Designing a minibinder against the copper chaperone PCu(A)C

The target is the copper chaperone PCu(A)C from Oceanospirillaceae.

Target sequence: MKKLLIACSLFTSASLFACEDLHIVDPYARAMPPGQPNSAAFMTLSNHGKTDVAIVSAQSSVSEVTELHTHTEVDGVMQMRQIAQIDIPAETDVHLEPGGLHVMLIGLKTTLTEGEEIDLTLNLSDGTEKQLSIPVRQVMPMRSAEHGHGHSHSHKHSH

Starting binder sequence: EPSERELFYIIMAFLDELEDYVRRNGSDISEEVFLRIFRRYFKHVSREREIFKIFYNYFFGRR

Predicted structure:
């Protein structure tokens, strides 16, 4: 009796395996101008496990509310729509990317500035969570520091 | 006129298209392309001039 109950307790650790099998690839949050009240986060969700998993909610200390969203096209117009969860089937990748699925950060408490990191927690359907620290990135790469300051193009103005 | 939440969604969809454009084309967006995309999303928005100034200065502002 007691030995069987102890063995059953060891099997309940399966929830940790779902968390270990979901890999977060290239996560980032969108940089925004000062005073903008909202932003979004993006990533690739790679489920290496044999069990379907979903993100059922998320939160970050930088926003009042976090929502899960998708883009849809209706009559040639892109519309955002809140969804209850993001499904990641076993042995698949799901992309949260501009023009697709989003983690929406609503009611920003601080400005999201390129080069900073923010916290993001993803709550999973098996009751586990992924805690992330993700970089803030610009929508468009500004003057890249790797190229220096000498402009790559030959547009010259004589004054 | 869009509600405040609808306007927020329009702004995010606009930024999504800018970011997707950069990823597909491997280059910065010219002011011409920026304006073309901006007009598509904001041509019926009364606050378009305010929003344009915010994001235009953010992406193309210098000094």
């Amino acid at each position: 009796m007691k030995k069987l109950l102890i063995a059953c307790s060891l099997f309940t650790s399966a929830s940790l395996f779902a968390c270990e099998d979901l890999h977060i690839v290239d996560p980032y949050a969108r940089a925004m101008p000062p005073g903008q009240p909202n932003s979004a986060a993006f990533m690739t969700l790679s489920n290496h496990g044999k069990t379907d998993v979903a993100i059922v909610s998320a939160q970050s200390s930088v926003s009042e509310v976090t929502e899960l969203h998708t883009h849809t096209e209706v009559d040639g117009v892109m519309q955002m729509r809140q969804i209850a969860q993001i499904d990641i089937p076993a042995e698949t990748d799901v992309h949260l990317e501009p023009g697709g699925l989003h983690v929406m950060l609503i009611g920003l408490k601080t400005t999201l500035t390129e080069g900073e990191e923010i916290d993001l927690t993803l709550n999973l359907s098996d009751g586990t969570e992924k805690q992330l620290s993700i970089p803030v990135r610009q929508v468009m790469p500004m003057r890249s520091a790797e190229h220096g300051h000498g402009h790559s193009h030959s547009h010259k103005h004589s004054h | 006129e869009p509600s405040e939440r609808e306007l927020f969604y329009i702004i995010m969809a606009f930024l999504d298209e800018l970011e997707d454009y950069v990823r597909r084309n491997g280059s910065d967006i010219s002011e011409e392309v920026f304006l073309r995309i901006f007009r598509r999303y904001f041509k019926h928005v009364s606050r378009e001039r305010e929003i344009f100034k915010i994001f235009y200065n953010y992406f193309f502002g210098r000094r």

All structures and outcomes here are computed predictions, and none has been tested by experiment.

The first design puts L15G into the starting binder, our initial template, and the result is a large predicted loss. Leu15, in the binder's first helix, rests against the target's Arg30 and Met32, whereas glycine only grazes Arg30. The binder's Asp16 also loses hydrogen bonds. Glycine probably leaves a hollow in the interface, and it tends to destabilize helices too.

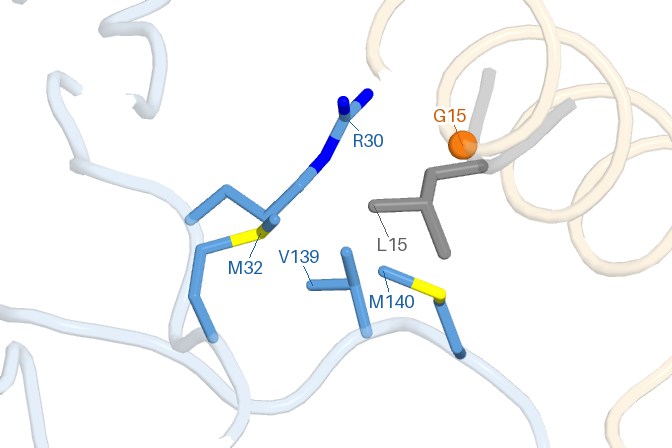
L15G near the target's Arg30 and Met32, with the old side chain gray, the new one orange and target residues blue. Dashes in these pictures mark polar contacts in a single prediction; the discussion ignores those that don't recur across predictions.

With E19A, predicted affinity decreases. Glu19, further along the same helix, forms a salt bridge with the target's Arg30, hydrogen-bonds to Tyr28 and touches Pro98 and Val139. Alanine keeps only the Val139 contact, and the binder shifts on the target. The carboxylate seems to help fix its position.

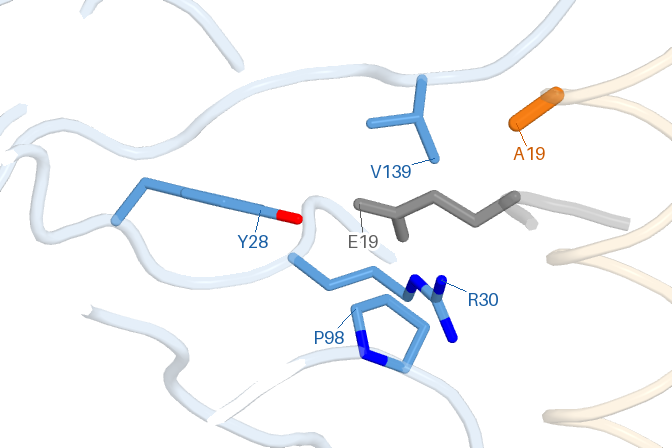
E19A with the target's Tyr28, Arg30, Pro98 and Val139.

R5A+M12E+R23K is computed to be strongly unfavorable. Ala5 gives up the salt bridge to the target's Glu67. Met12 nestles among the target's Met32, Ser39, Met80 and Met104, but glutamate retains only Met104, and a charge is probably costly in such oily surroundings. Position 23 is peripheral either way. The blame cannot be assigned to one mutation.

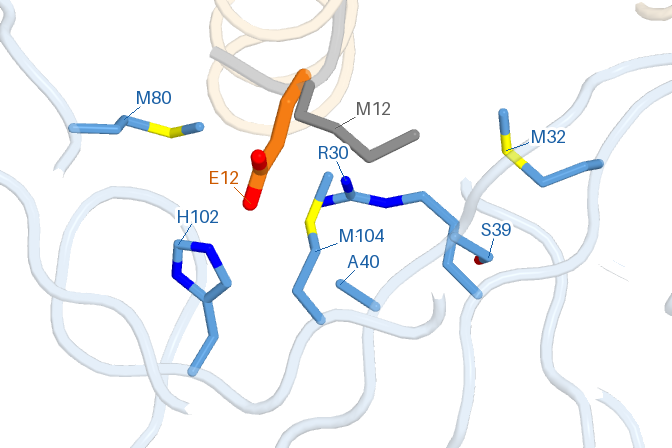
M12E with the target's Met32, Ser39, Met80 and Met104.

F59M is expected to give a weaker binder. Phe59, in the third helix, lies against the target's Val139 and Met140. Methionine holds only Met140, which the binder's Phe60 now stops touching. A broad, rigid ring may cover this hydrophobic loop better than a flexible chain.

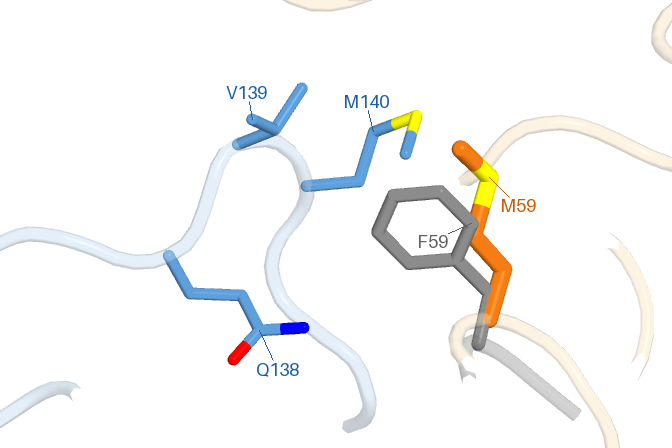
F59M beside the target's Val139 and Met140.

Combining that mutation with two others, R23T+I29F+F59M, also brings a predicted loss. Thr23 makes no lasting contact, and Phe29, in a binder loop, meets the target's Pro141 instead of Met140. Met59 again misses Val139, and the binding pose moves. The additions do not rescue F59M.

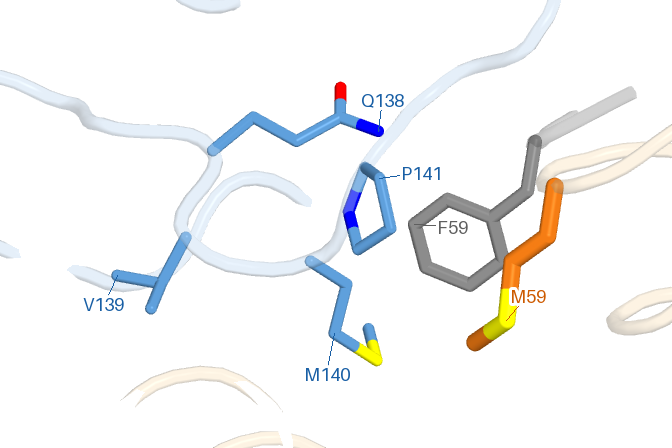
F59M with the target's Val139, Met140 and Pro141.

For M12Q+D28N+I29P, predicted affinity increases, and this design becomes the template. Gln12 stays against the target's Ser39, Met80 and Met104 while adding hydrogen bonds to Arg30 and the backbone of Asn38. Unlike glutamate, its amide is uncharged and can both donate and accept hydrogen bonds. In the binder's loop, Asn28 reaches the target's Met140, and Pro29 touches it as isoleucine did. This comparison alone cannot divide the credit.

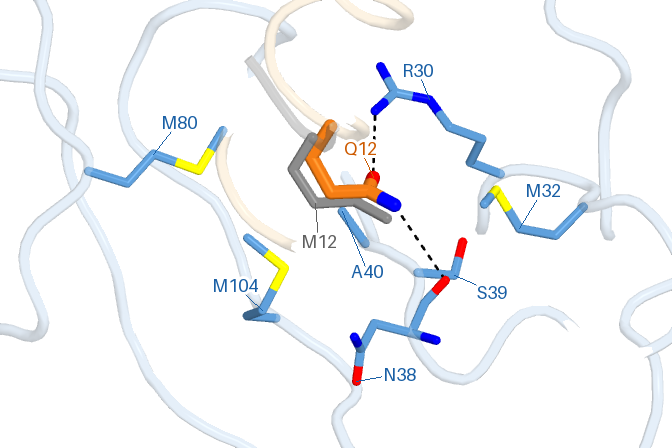
M12Q among the target's Arg30, Asn38, Ser39, Met80 and Met104.

On the new template, E19V is predicted to be harmful. Valine contacts the target's Pro98 and Val139 but cannot make the salt bridge to Arg30 or the hydrogen bond to Tyr28. Together with the alanine result, this suggests that hydrophobic contact is a poor substitute for the carboxylate here.

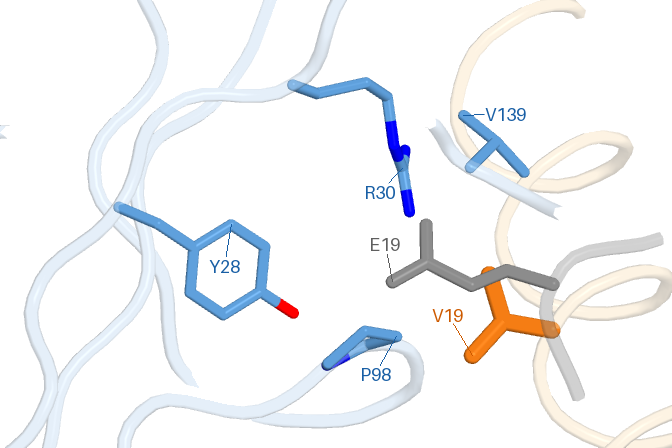
E19V with the target's Tyr28, Arg30, Pro98 and Val139.

R23K+F34W+F60T is expected to be a much weaker binder. In this template Arg23 hydrogen-bonds to the target's Tyr28, which lysine does not do. The binder's Phe34, in the second helix, and Phe60, in the third, both touch the target's Met140, and neither replacement does. Uncovering that methionine plausibly contributes to the loss.

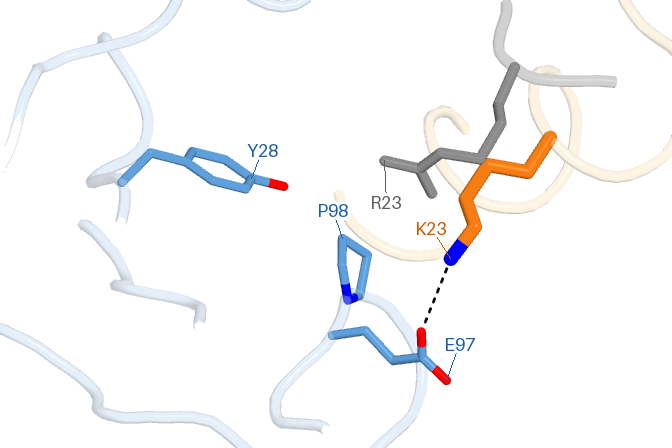
R23K near the target's Tyr28, Glu97 and Pro98.

A large predicted loss follows from Y9S+F55V+R63T. Ser9 gains a hydrogen bond to the backbone of the target's Met80 but loses tyrosine's contact with His69. Val55 falls short of Met32, Pro33 and Gln36, the target loop that phenylalanine covers. Thr63 removes a positive charge near the target's Arg143, but any relief is apparently outweighed by shrinking two aromatic side chains.

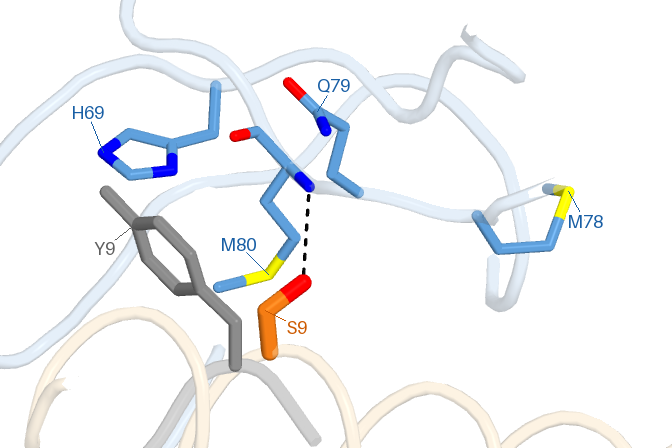
Y9S beside the target's His69 and Met80.

V22W+S27W+N28I is computed to be unfavorable. Trp22 and Ile28 each touch both Met140 and Pro141 of the target, while position 27 stays out of contact. However, the binder shifts, its Asp16 loses a hydrogen bond to the target's His71, and its Phe60 leaves Met140. Extra bulk at one edge may disturb the fit elsewhere.

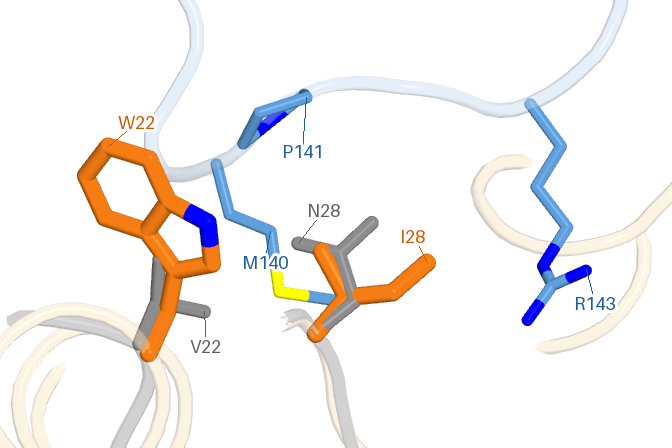
V22W+N28I near the target's Met140 and Pro141, with the old binder laid onto the new pose.

With F8E+Q12M+S27M, predicted affinity is essentially unchanged, so the template stays. Glu8 trades phenylalanine's contacts with the target's Met104 and Ile106 for a hydrogen bond to Asn38 and a contact with Pro37. Met12 gives up glutamine's hydrogen bonds but fits broadly against the same site, and Met27 does not engage the target. These mutations could each be neutral or could offset one another.

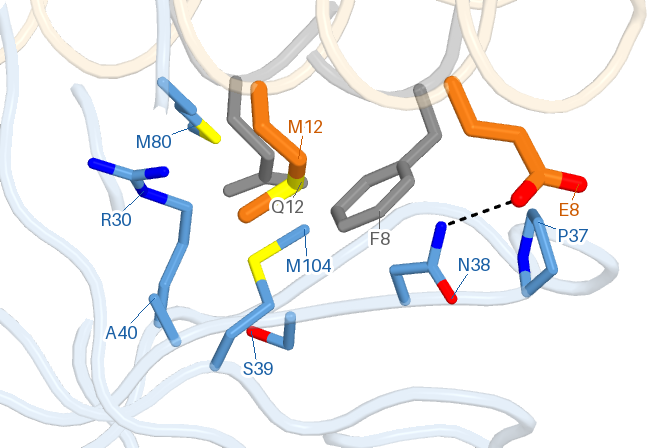
F8E+Q12M with the target's Arg30, Pro37, Asn38, Met80 and Met104.

F34H+Y58F+R63H gives a predicted loss. Phe58 keeps tyrosine's contacts with the target's Met32 and Pro33 and adds Ala31, while His63 is clear of Arg143. His34 loses touch with the target's Met140, and the binder's Gln12 loses a backbone hydrogen bond with Arg30. Position 34 is a reasonable suspect, though it is not tested alone.

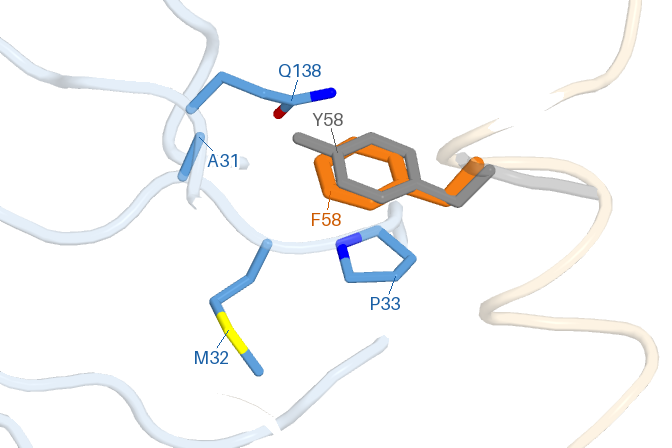
Y58F against the target's Ala31, Met32 and Pro33.

P29I, which restores the starting residue, is predicted to be harmful. Both side chains touch the target's Met140, so local contacts do not explain the difference, although the binder's Gln12 again loses its backbone hydrogen bond with Arg30. Proline may hold the binder's loop in a useful shape. This single mutation supports giving Pro29 some credit for the earlier gain.

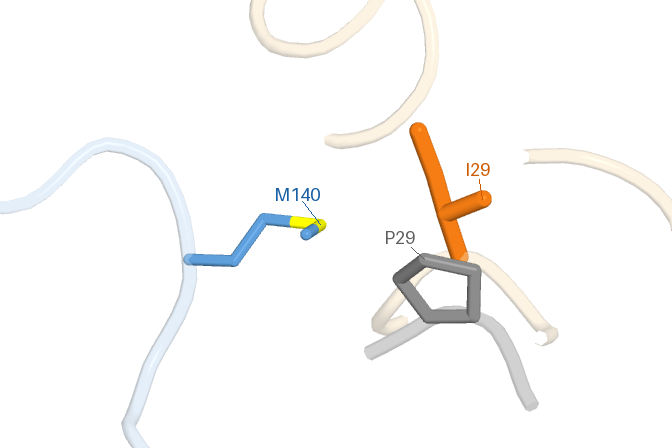
P29I next to the target's Met140.

Predicted affinity decreases with A13M+D16E+F59H. Met13 merely brushes the target. Glu16 preserves aspartate's hydrogen bonds to the target's His71 and the Gly99 backbone but loses the salt bridge to Arg30, perhaps because it is too long. His59, like methionine before it, misses Val139, and the binder's Gln12 loses hydrogen bonds as well.

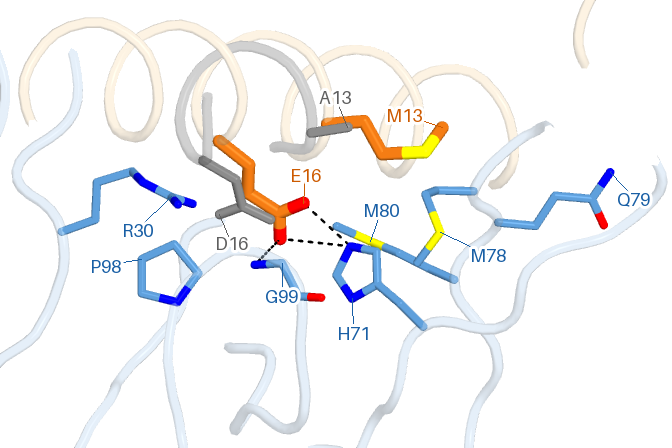
A13M+D16E with the target's Arg30, His71, Met80, Pro98 and Gly99.

Y9M+I11T+D16E is computed to be strongly unfavorable. Met9 retains the contacts with the target's His69 and Met80, and Thr11 gives up only glancing ones. Glu16 now lacks both the Arg30 salt bridge and the His71 hydrogen bond, while the binder's Glu19 loses its hydrogen bond to Tyr28. Keeping the charge at position 16 does not seem enough to preserve this polar network.

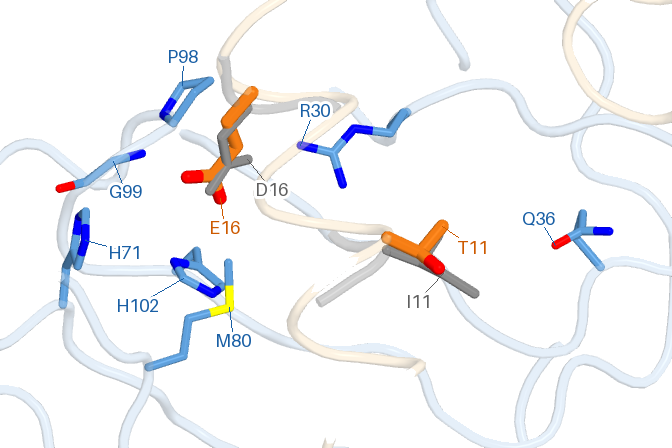
I11T+D16E with the target's Arg30, Gln36, His71, Pro98 and Gly99.

F59K is expected to be a weaker binder. Lysine still touches the target's Met140 but not Val139, and nothing else changes appreciably. Methionine, histidine and lysine all lose that same contact, which suggests that phenylalanine suits this spot by spanning both residues.

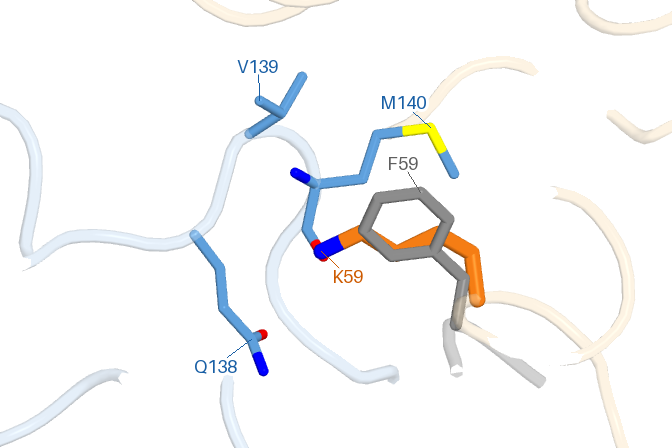
F59K beside the target's Val139 and Met140.

F8M yields a predicted gain and joins the template. Methionine, early in the first helix, touches the target's Asn38, Met104 and Ile106, just as phenylalanine does. The contacts therefore offer no explanation, though a flexible chain may settle more comfortably onto this surface.

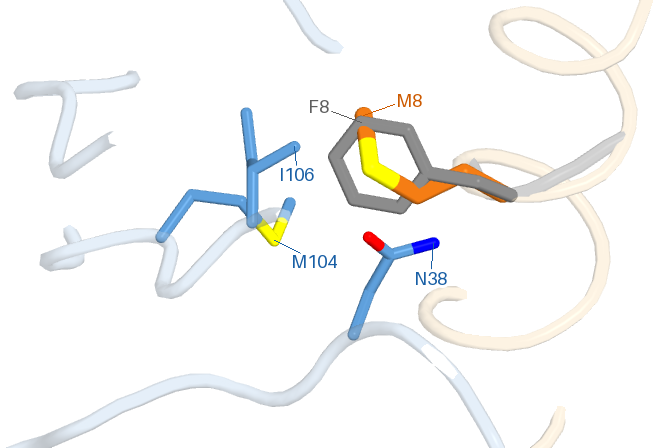
F8M against the target's Asn38, Met104 and Ile106.

F55Y is predicted to be harmless but no improvement, and is not carried forward. Tyrosine keeps the ring contacts with the target's Met32, Pro33 and Gln36 and adds a hydrogen bond to Gln36. An exposed hydrogen bond often earns little, since it replaces bonds to water.

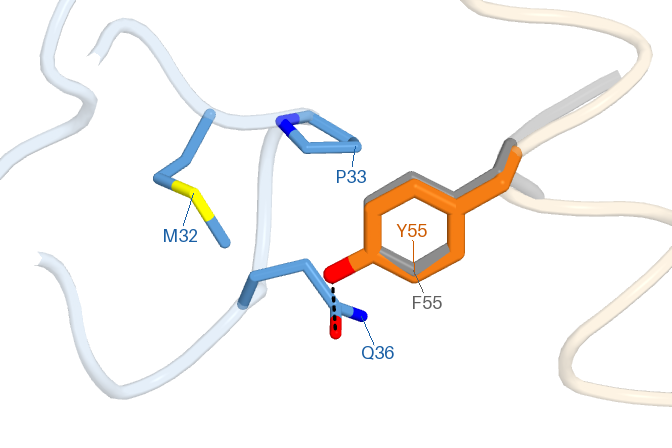
F55Y against the target's Met32, Pro33 and Gln36.

For L15F+D16R+I54S, predicted affinity decreases. Phe15 extends leucine's reach to the target's Pro33 and Val139, but Ser54 nearly lets go of Pro33. Arg16 loses the Gly99 hydrogen bond and the Arg30 salt bridge, putting a positive charge near the target's own. That reversal is a likely cost, though its effect is not isolated.

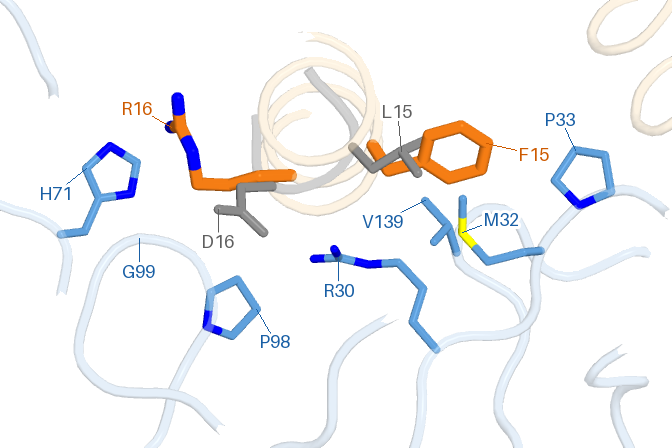
L15F+D16R with the target's Arg30, Met32, Pro33, Gly99 and Val139.

The best design overall carries F8M+M12Q+D28N+I29P. It is expected to be a stronger binder than the starting sequence, and its interface is predicted with confidence.

Final binder sequence: EPSERELMYIIQAFLDELEDYVRRNGSNPSEEVFLRIFRRYFKHVSREREIFKIFYNYFFGRR

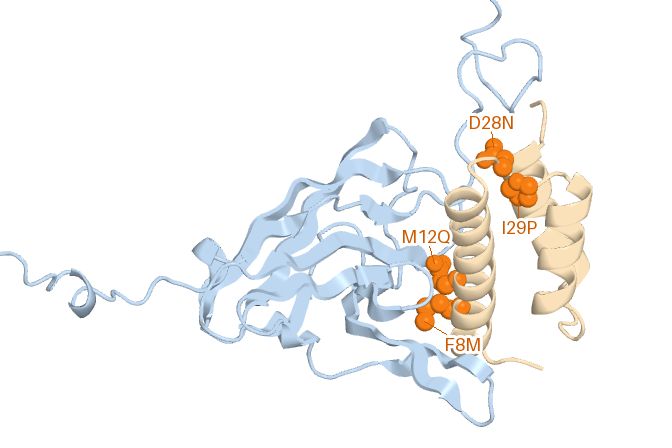
The final complex, with the target pale blue, the binder pale orange and side chains that differ from the start as orange spheres.

The predictions favor a binder that surrounds the target's Arg30 with polar partners and covers the hydrophobic surfaces nearby. In the first helix, Asp16 and Glu19 form salt bridges with Arg30, while Leu15 fills the space beside Met32. Position 12 suits an uncharged side chain, glutamine or methionine, against the target's Met80 and Met104. Methionine is preferred to phenylalanine at position 8, and Tyr9 and Arg5 meet the target's His69 and Glu67, respectively.

In the third helix, the predictions favor phenylalanine or tyrosine at position 55, joining Ile54 and Tyr58 over the target's Pro33 loop, and phenylalanine at position 59 across Val139 and Met140. Proline is favored at position 29 in the binder's loop.

The clearest things to avoid, because each is predicted to be harmful alone, are glycine at binder position 15, nonpolar replacements for Glu19, methionine or lysine at 59, and isoleucine at 29. Combined mutations also argue, less directly, against lengthening or reversing the charge of Asp16, placing an acid at 12, shrinking Tyr9 or Phe55, replacing Phe34 or Phe60, and crowding the target's Met140 and Pro141 with added bulk.